# Editing an antibody Fv against the sulfur carrier ThiS

An arginine in a surface loop marked the modelled binding site on ThiS, a thiamine biosynthesis protein from Synergistota, and both chains of the starting antibody Fv reached it. All structures and effects described here were computed by comparing modelled interfaces, and none was measured.

Target sequence, possibly a single domain of the protein: MIRLKIRPEYADLYGVDESSVLMPSAGETIRDYVVRSGIGKEENILPVVNNRTKPWNYSFSEGDVLEIYPMAASG

Starting Fv: VH: QVQLQQSGAELVKPGASVKLSCKASGYSFTDDLANWVRQRPEQGLEWIGWIEPDTGLIQYNEKFKGKATLTTDTSSSTAYMQLSRLTSEDSAVYFCARLDLESNTYYWGQGTLVTVSA VL: DIVMTQSPATLSVTPGDRVSLSCRASQSINDNLHWYQQKSHESPRLLIKYADELLSGIPSRFSGSGSGSDFTLSINSVEPEDVGVYYCQNDLMGLITFGAGTKLELK

The predicted pose of the binder on its target:
């Protein structure tokens, strides 16, 4: 099972939360997940897995915690 | 062996622009964040920004927005930083520091000295 | 911005001393804290990543501890070659800030 945490900063900016999006699956890449999930656009997201920034082609492993940070508002 | 090779020292006049480069070699990166850091004489480290070559996404320190412009050439594993409208306050050593997203390890270049002198 | 506060600003030591350098973040940064050594006229050298992970090739006399907002770099027996400036670095949210550094010098 992959856990999803959408940071409040992201949720406030884009009006989404964990209940409003599809969940990630093991073996799926971050990019493929973001495309299908309703969570937002790649350019607005800094993806963090298990407290480490990961590349967009990273494939989820069972037990991963995906956190969605915004790219900085002024960035 | 990971090596980050930065371009050579620059001696320029106020008002000019310079374009610095940082090339990774010694193995294939899969993905990284190419950071730039300034160190003025006898001072600490100041983060300028990063560019992600894979996506073209950029994060700037607000202090350097408008001063620094980050670009990349992904085919050559080279990151670039252009510094514009230089003043004496821009005289510093500029480092690249590339974060390998696979190992989550920072690798640093040797630095490029930029001297802005009338 | 997350402010990183290092103390002391300067630390004068005798070889063989055990020393601790402090780095405090203005808010929790989890373990997103890295330590560097910079010797005169050199690039920063990554010593420790993620608070306590010692890099390959770094002497075992160096260690790191802490999480959240309070972090420590320890040198259990200082050697003359350890002279330099030590910086802590935050990278939480992909936003990088450095502490002002601690200068380690011999008495």
């Amino acid at each position: 099972m992959i856990r999803l945490k959408i940071r409040p900063e992201y949720a406030d900016l884009y009006g989404v939360d964990e209940s409003s999006v599809l969940m990630p699956s093991a073996g799926e890449t971050i990019r493929d997940y973001v495309v299908r999930s309703g969570i937002g656009k790649e350019e607005n997201i800094l993806p963090v897995v298990n407290n480490r920034t990961k590349p967009w082609n990273y494939s989820f492993s069972e037990g991963d915690v995906l956190e969605i940070y915004p790219m900085a508002a002024s960035g | 062996q990971v090596q980050l090779q930065q371009s050579g020292a620059e001696l320029v006049k106020p008002g000019a622009s310079v374009k610095l480069s940082c090339k990774a070699s010694g193995y294939s990166f899969t993905d990284d964040l190419a950071n730039w850091v300034r160190q003025r004489p006898e001072q600490g480290l100041e983060w300028i920004g990063w560019i992600e070559p894979d996506t073209g996404l950029i994060q700037y320190n607000e202090k350097f927005k408008g001063k620094a412009t980050l670009t990349t050439d992904t085919s050559s594993s080279t990151a670039y930083m252009q510094l514009s409208r230089l003043t004496s306050e821009d005289s510093a050593v500029y480092f690249c520091a590339r974060l390998d997203l696979e190992s989550n390890t920072y690798y640093w270049g040797q630095g490029t000295l930029v001297t802005v002198s009338a | 911005d997350i402010v990183m506060t290092q103390s002391p600003a300067t630390l004068s030591v005798t070889p063989g001393d055990r020393v601790s350098l402090s780095c405090r973040a203005s808010q929790s940064i989890n373990d997103n804290l890295h330590w560097y050594q910079q010797k005169s006229h050199e690039s920063p050298r990554l010593l420790i990543k993620y608070a306590d992970e010692l890099l390959s090739g770094i002497p075992s006399r160096f260690s790191g501890s802490g999480s959240g907002s309070d972090f420590t770099l320890s040198i259990n027996s200082v050697e003359p070659e350890d002279v330099g400036v030590y910086y802590c670095q935050n990278d939480l949210m992909g936003l990088i800030t450095f502490g002002a550094g601690t200068k380690l010098e011999l008495k």

Residues are numbered sequentially along each chain. Antibody residues are labelled heavy or light, and all others belong to the target. Each mutant carried one edit and was compared with the parent, the best design up to that point.

In the starting model, the target's Arg52 formed salt bridges with light Asp31 and light Glu53 and lay against light Tyr50 and heavy Asn104. Further along the same loop, heavy Leu101 covered Thr53 and Pro55. Heavy Trp50 rested on Leu46 and Met71, heavy Thr55 met Trp56, and heavy Asp54 paired with Arg31.

## The loop around Arg52

Editing heavy Asn104 to Gln, in CDR-H3, was predicted to be neutral. The asparagine had packed against Arg52 and hydrogen-bonded to Lys54. Glutamine, the same amide on a longer stem, stayed against Arg52 but bonded to the backbone of Thr53 instead. The exchange of partners appeared to be an even one, and the parent was kept.

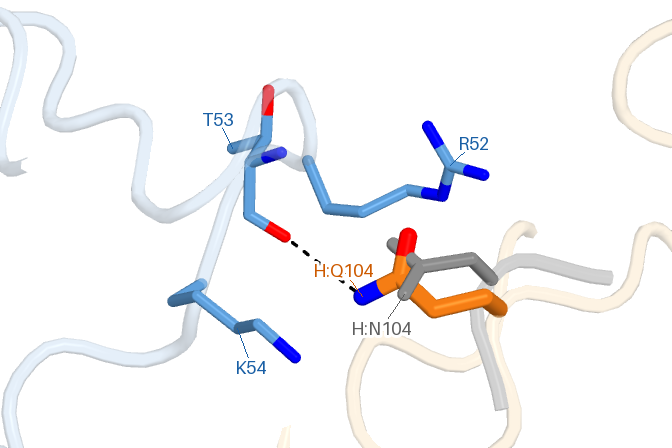
Heavy Asn104 to Gln near Arg52, Thr53 and Lys54, with the old side chain in gray, the new one in orange and target residues in blue. Each close-up shows one of several predicted models, with close polar atoms joined by dashes; the text follows the consensus of the predictions, so the two can differ.

Heavy Asn104 to Tyr was strongly disfavored by the calculation and was discarded. The mutant had no reliable binding pose, so its contacts could not be read. A rigid phenol ring may have been unable to fit where the small amide had bonded to the loop.

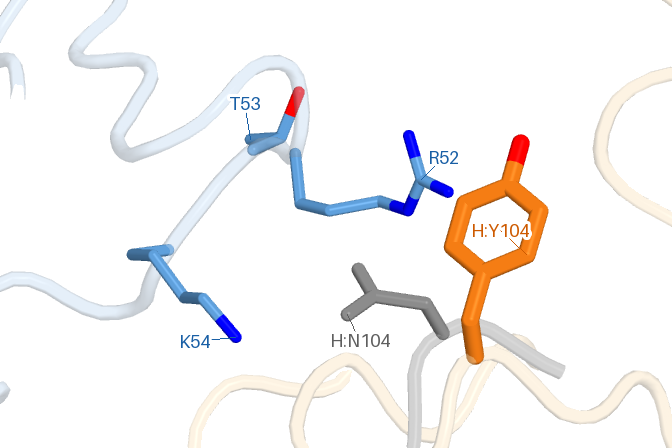
Heavy Asn104 to Tyr, laid onto the parent's pose beside Arg52, Thr53 and Lys54.

In CDR-L1, light Asn32 to Phe was predicted to be highly deleterious and was dropped. The asparagine had only grazed Asn51, yet with phenylalanine the complex could not be modelled with confidence. So slight a contact did not explain the loss, although a bulky nonpolar ring might crowd this polar stretch of the target.

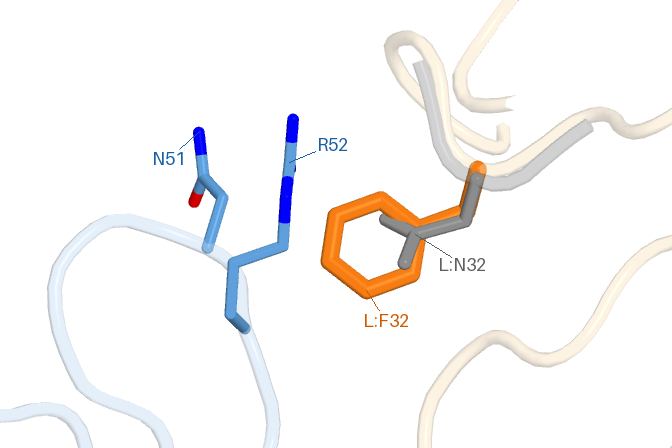
Light Asn32 to Phe, superimposed on the parent's pose near Asn51 and Arg52.

The calculation heavily disfavored light Tyr50 to Asn, in CDR-L2. The tyrosine had lain against Arg52, and an aromatic face suits the flat, positively charged end of an arginine. Asparagine offered no such face, and the placement of the Fv became uncertain. The parent kept its tyrosine.

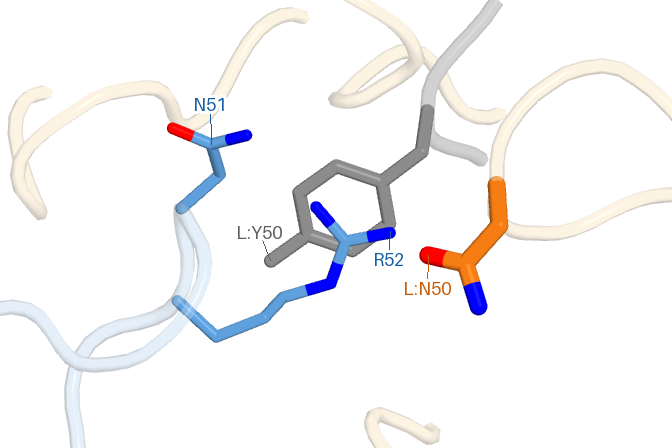
Light Tyr50 to Asn, shown with Asn51 and Arg52.

Light Tyr50 to Gln was also predicted to be strongly deleterious and was rejected. The longer amide did not restore a dependable pose, which suggested that reach and hydrogen-bonding ability could not substitute for the ring against Arg52.

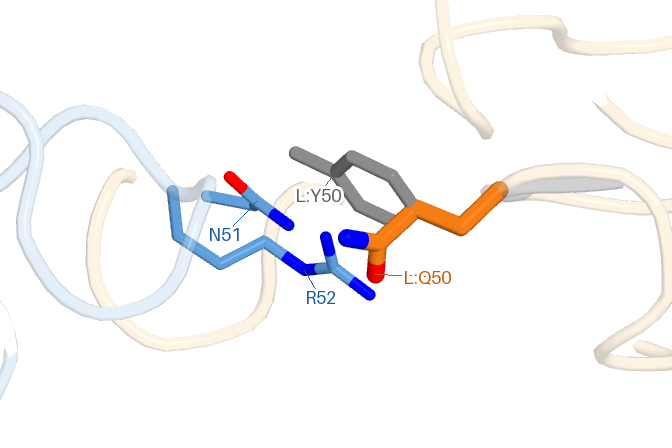
Light Tyr50 to Gln, placed on the parent's pose next to Asn51 and Arg52.

Nearby, light Glu53 to Asp was predicted to make little difference. The shorter acid lost the salt bridge to Arg52 and made no steady target contact, while elsewhere heavy Gln59 gained a hydrogen bond to the backbone of Ala72. Either the bridge contributed little or the new bond offset its loss. The edit was not carried forward.

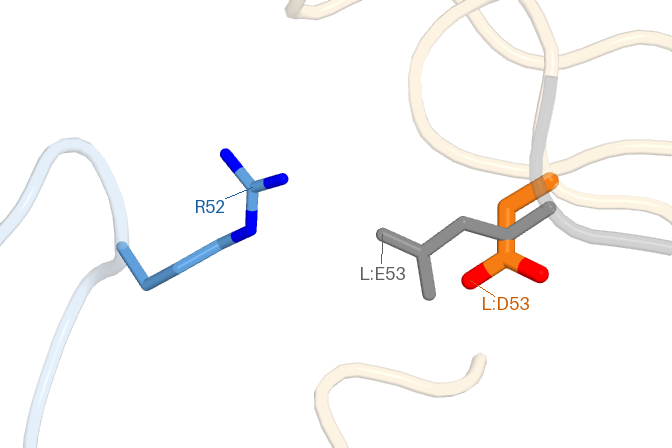
Light Glu53 to Asp, shown with Arg52.

## Tyr69 and the stretch from Arg52 to Pro55

Light Leu92 to Phe, in CDR-L3, was favored by the calculation. Leucine had only brushed Tyr69, a strand residue of the target, whereas phenylalanine packed against it. The broader, flat side chain probably turned a marginal touch into useful contact between aromatic rings. This mutant became the parent.

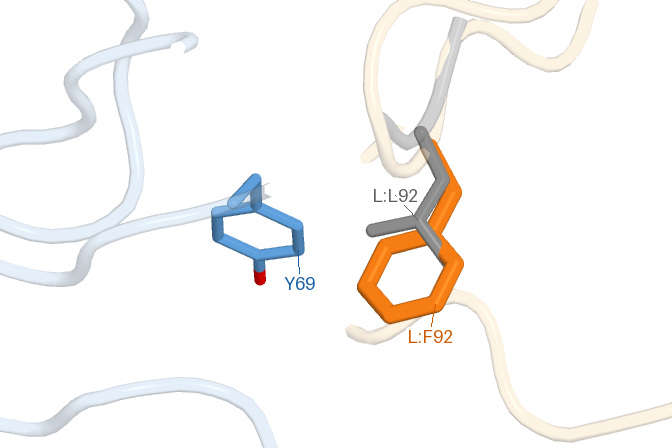
Light Leu92 to Phe, shown with Tyr69.

Light Glu53 to Arg was predicted to be severely deleterious and was set aside. The acid that had paired with Arg52 became a like charge, and no convincing pose remained. Since aspartate had given up the salt bridge without penalty, repulsion or added bulk was a likelier cause than the missing bridge alone.

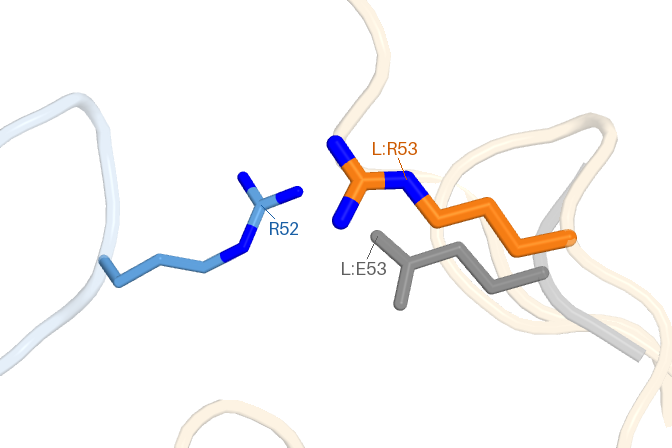
Light Glu53 to Arg, overlaid on the parent's pose near Arg52.

In CDR-H3, heavy Leu101 to Pro was strongly disfavored and was not retained. Leucine had packed against Thr53 and Pro55, but the mutant could not be placed reliably on the target. Proline has less reach and restricts the backbone, so it may have both uncovered this patch and distorted the antibody loop.

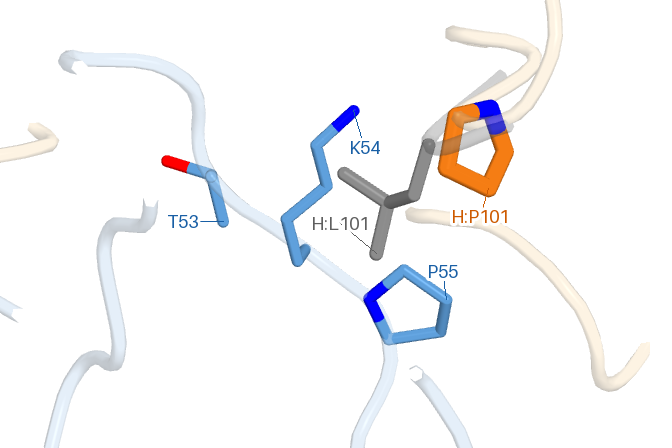
Heavy Leu101 to Pro, laid onto the parent's pose beside Thr53, Lys54 and Pro55.

For heavy Leu101 to Met, the predicted effect was again highly deleterious, and leucine stayed. Methionine is hydrophobic and similar in size, yet it too left the pose in doubt. Together with the proline result, this suggested that Thr53 and Pro55 were matched by the branched shape of leucine and that nonpolar character was not enough.

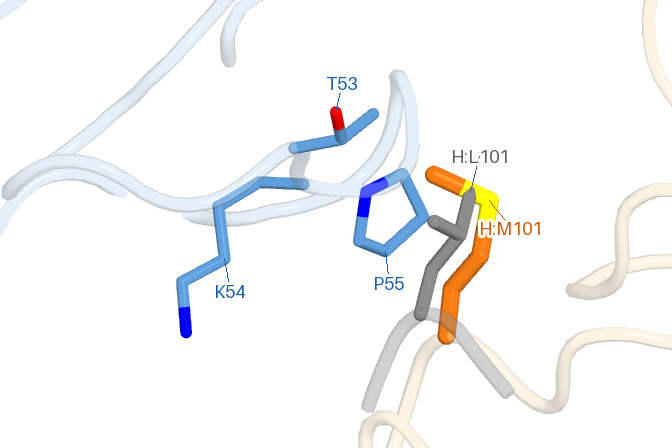
Heavy Leu101 to Met, shown with Thr53, Lys54 and Pro55.

Light Tyr50 to Arg was disfavored by a wide margin and was discarded. The edit removed the ring from Arg52 and put a positive charge in its place, and the model found no dependable arrangement. Repulsion may have contributed, although the uncharged amides had already fared poorly here.

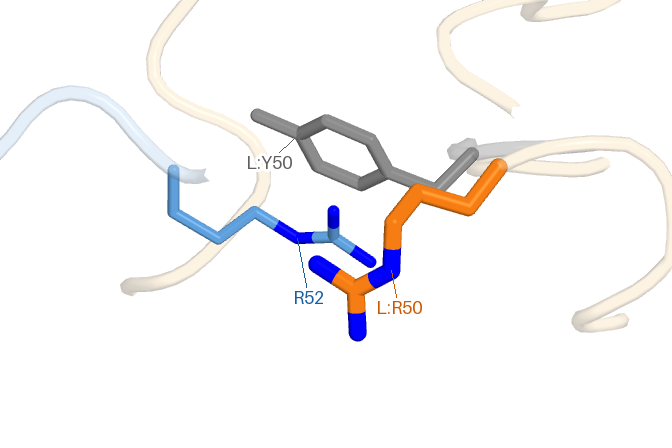
Light Tyr50 to Arg, superimposed on the parent's pose near Arg52.

Light Tyr50 to Gly was predicted to be strongly deleterious, leaving the parent unchanged. No side chain remained to support Arg52, and the pose was again unreliable. Because glycine adds neither bulk nor charge, loss of the tyrosine's packing was the simplest explanation for every substitution at this position.

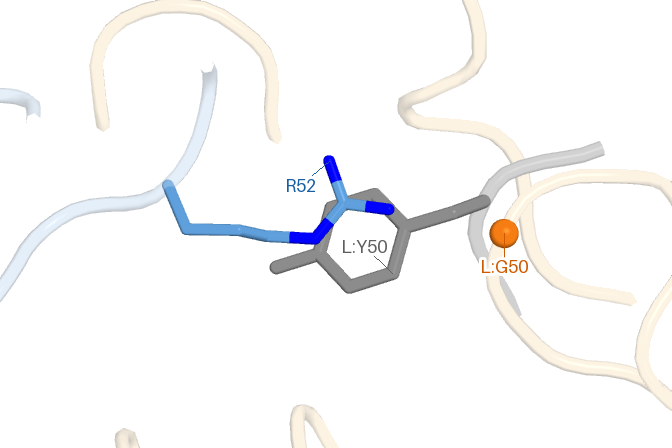
Light Tyr50 to Gly, shown with Arg52.

The calculation strongly disfavored heavy Asn104 to Leu, which was dropped. In this parent, the asparagine packed against Arg52 and hydrogen-bonded to the backbone of Thr53. Leucine is close in size but cannot make that bond, and it gave no trustworthy pose. With glutamine tolerated and tyrosine not, the position appeared to need an amide.

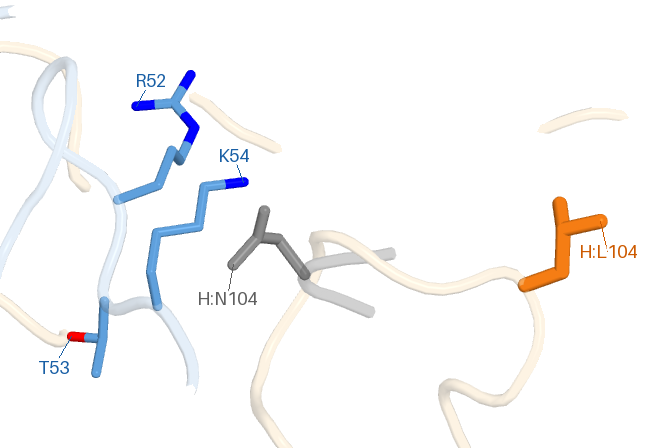
Heavy Asn104 to Leu, overlaid on the parent's pose beside Arg52, Thr53 and Lys54.

## Where CDR-H1 and CDR-H2 meet the target

Heavy Asp31 to Phe, in CDR-H1, was predicted to be beneficial. The aspartate had rested on Pro55 without forming a salt bridge. Phenylalanine kept that contact and extended it to Asn57. An aromatic face generally sits well on a proline ring, and it probably suited this surface better than a charged group did. The edit joined light Phe92 in the parent.

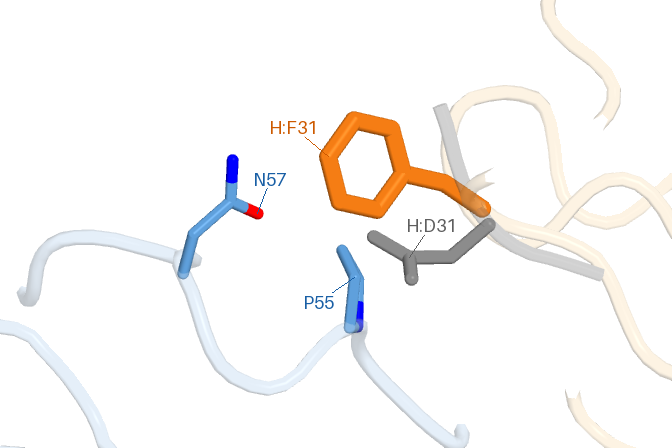
Heavy Asp31 to Phe, shown with Pro55 and Asn57.

In CDR-H2, heavy Leu57 to His was favored by the calculation and was carried forward. Both side chains packed against the helical residues Glu42 and Glu43, so the local contacts did not explain the gain. A polar imidazole may be a better neighbor for these acids than leucine, although no salt bridge was seen. Elsewhere, light Met93 gained a contact with Glu9.

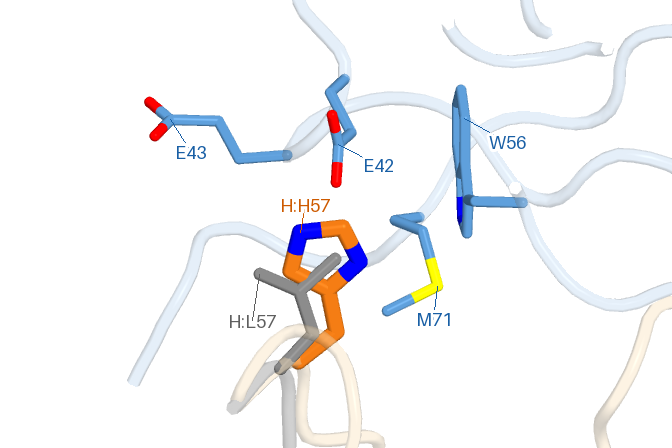
Heavy Leu57 to His, shown with Glu42, Glu43, Trp56 and Met71.

Heavy Glu52 to Arg was predicted to be neutral. The glutamate had scarcely reached Trp56, whereas the arginine packed against it and hydrogen-bonded to the backbone of Lys54. However, heavy Asp54 lost its salt bridge to Arg31, heavy Thr55 lost contact with Trp56, and light Met93 left Glu9. The gains and losses apparently cancelled, and the parent was retained.

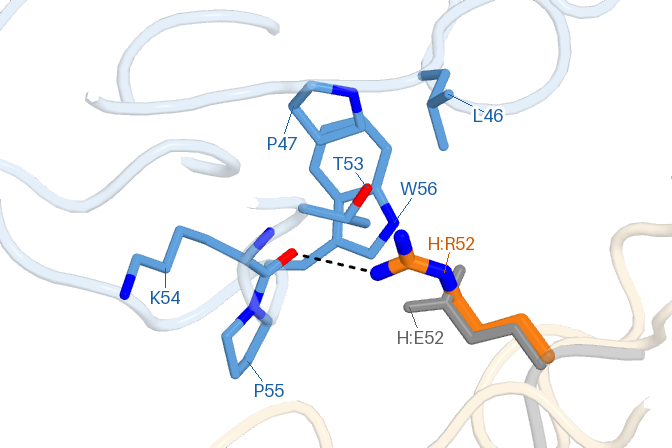
Heavy Glu52 to Arg, shown with Leu46, Pro47 and the loop from Thr53 to Trp56.

## CDR-L2 and CDR-H3 at Arg52

Light Glu53 to Pro was heavily disfavored by the calculation and was rejected. The edit removed the salt bridge to Arg52, and the complex no longer had a credible pose. As the aspartate mutant had managed without that bridge, proline more probably disturbed the backbone of CDR-L2, which also carries light Tyr50.

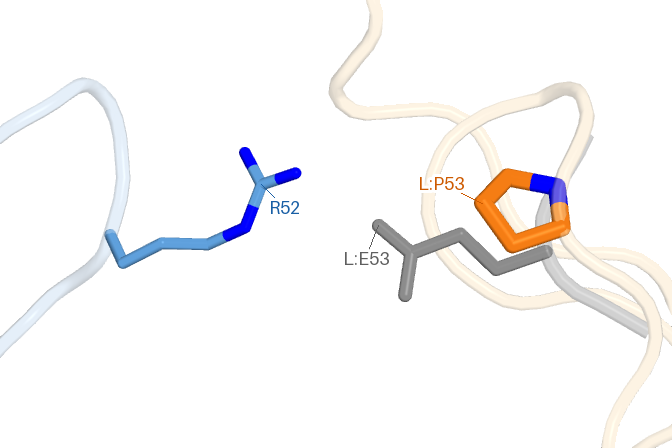
Light Glu53 to Pro, laid onto the parent's pose near Arg52.

Heavy Asn104 to Gln, made this time in the parent carrying light Phe92, heavy Phe31 and heavy His57, was predicted to be beneficial and was adopted. The asparagine had packed against Arg52 and hydrogen-bonded to Lys54 and the Thr53 backbone. Glutamine kept the packing and the backbone bond but gave up Lys54, while heavy His57 gained contact with Trp56. The local contacts did not account for the improvement, which may have come from a small shift in how the Fv sat. The same edit had been neutral in the starting design, so its value appeared to depend on the rest of the interface.

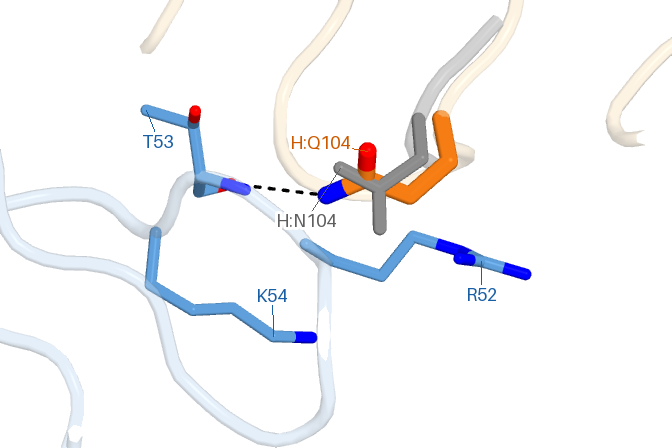
Heavy Asn104 to Gln in the later parent, shown with Arg52, Thr53 and Lys54.

## The resulting interface

The best design combined light Leu92 to Phe, heavy Asp31 to Phe, heavy Leu57 to His and heavy Asn104 to Gln. The calculation favored it greatly over the starting Fv, and its interface was modelled with confidence.

Final Fv: VH: QVQLQQSGAELVKPGASVKLSCKASGYSFTFDLANWVRQRPEQGLEWIGWIEPDTGHIQYNEKFKGKATLTTDTSSSTAYMQLSRLTSEDSAVYFCARLDLESQTYYWGQGTLVTVSA VL: DIVMTQSPATLSVTPGDRVSLSCRASQSINDNLHWYQQKSHESPRLLIKYADELLSGIPSRFSGSGSGSDFTLSINSVEPEDVGVYYCQNDFMGLITFGAGTKLELK

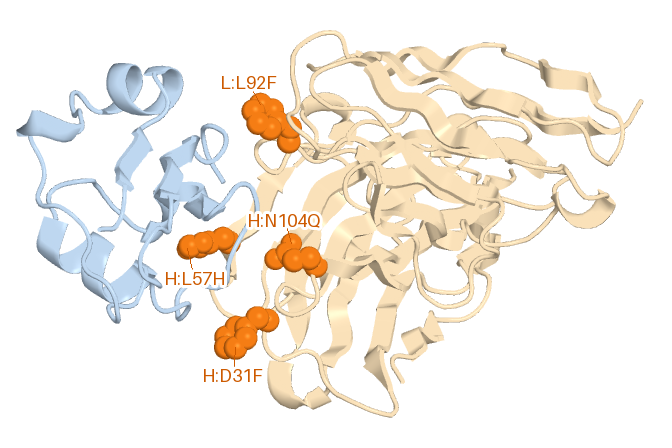
The whole final complex, with the target in pale blue, the Fv in pale orange and the side chains that differ from the start as orange spheres.

## What the predictions favored against ThiS

The predictions centered on the loop from Arg52 to Pro55. They favored tyrosine at light 50 against Arg52, leucine at heavy 101 over Thr53 and Pro55, and an amide at heavy 104 bonding to the loop, with glutamine preferred in the later background. Either acid was acceptable at light 53, whose salt bridge was not among the final contacts, while light Asp31 remained paired with Arg52.

Around this loop, the calculation favored phenylalanine at light 92 against Tyr69 and at heavy 31 against Pro55 and Asn57. It also preferred histidine to leucine at heavy 57, beside Glu42, Glu43 and Trp56. Other contacts in the final model came from positions that were never edited, so their preferences remained untested. These included heavy Trp50 on Leu46 and Met71, heavy Asp54 with Arg31, light Met93 on Tyr69, and bonds from heavy Gln59 and the framework residue heavy Lys65 to the backbones of Ala72 and Ala73, respectively.

The predictions argued against losing the ring at light 50, placing arginine or proline at light 53, or exchanging heavy Leu101 even for methionine. They also disfavored leucine or tyrosine at heavy 104 and phenylalanine at light 32. New aromatic rings were thus favored where they met the target's own rings, at Tyr69 and Pro55, and disfavored where they replaced small amides beside Asn51 and Arg52.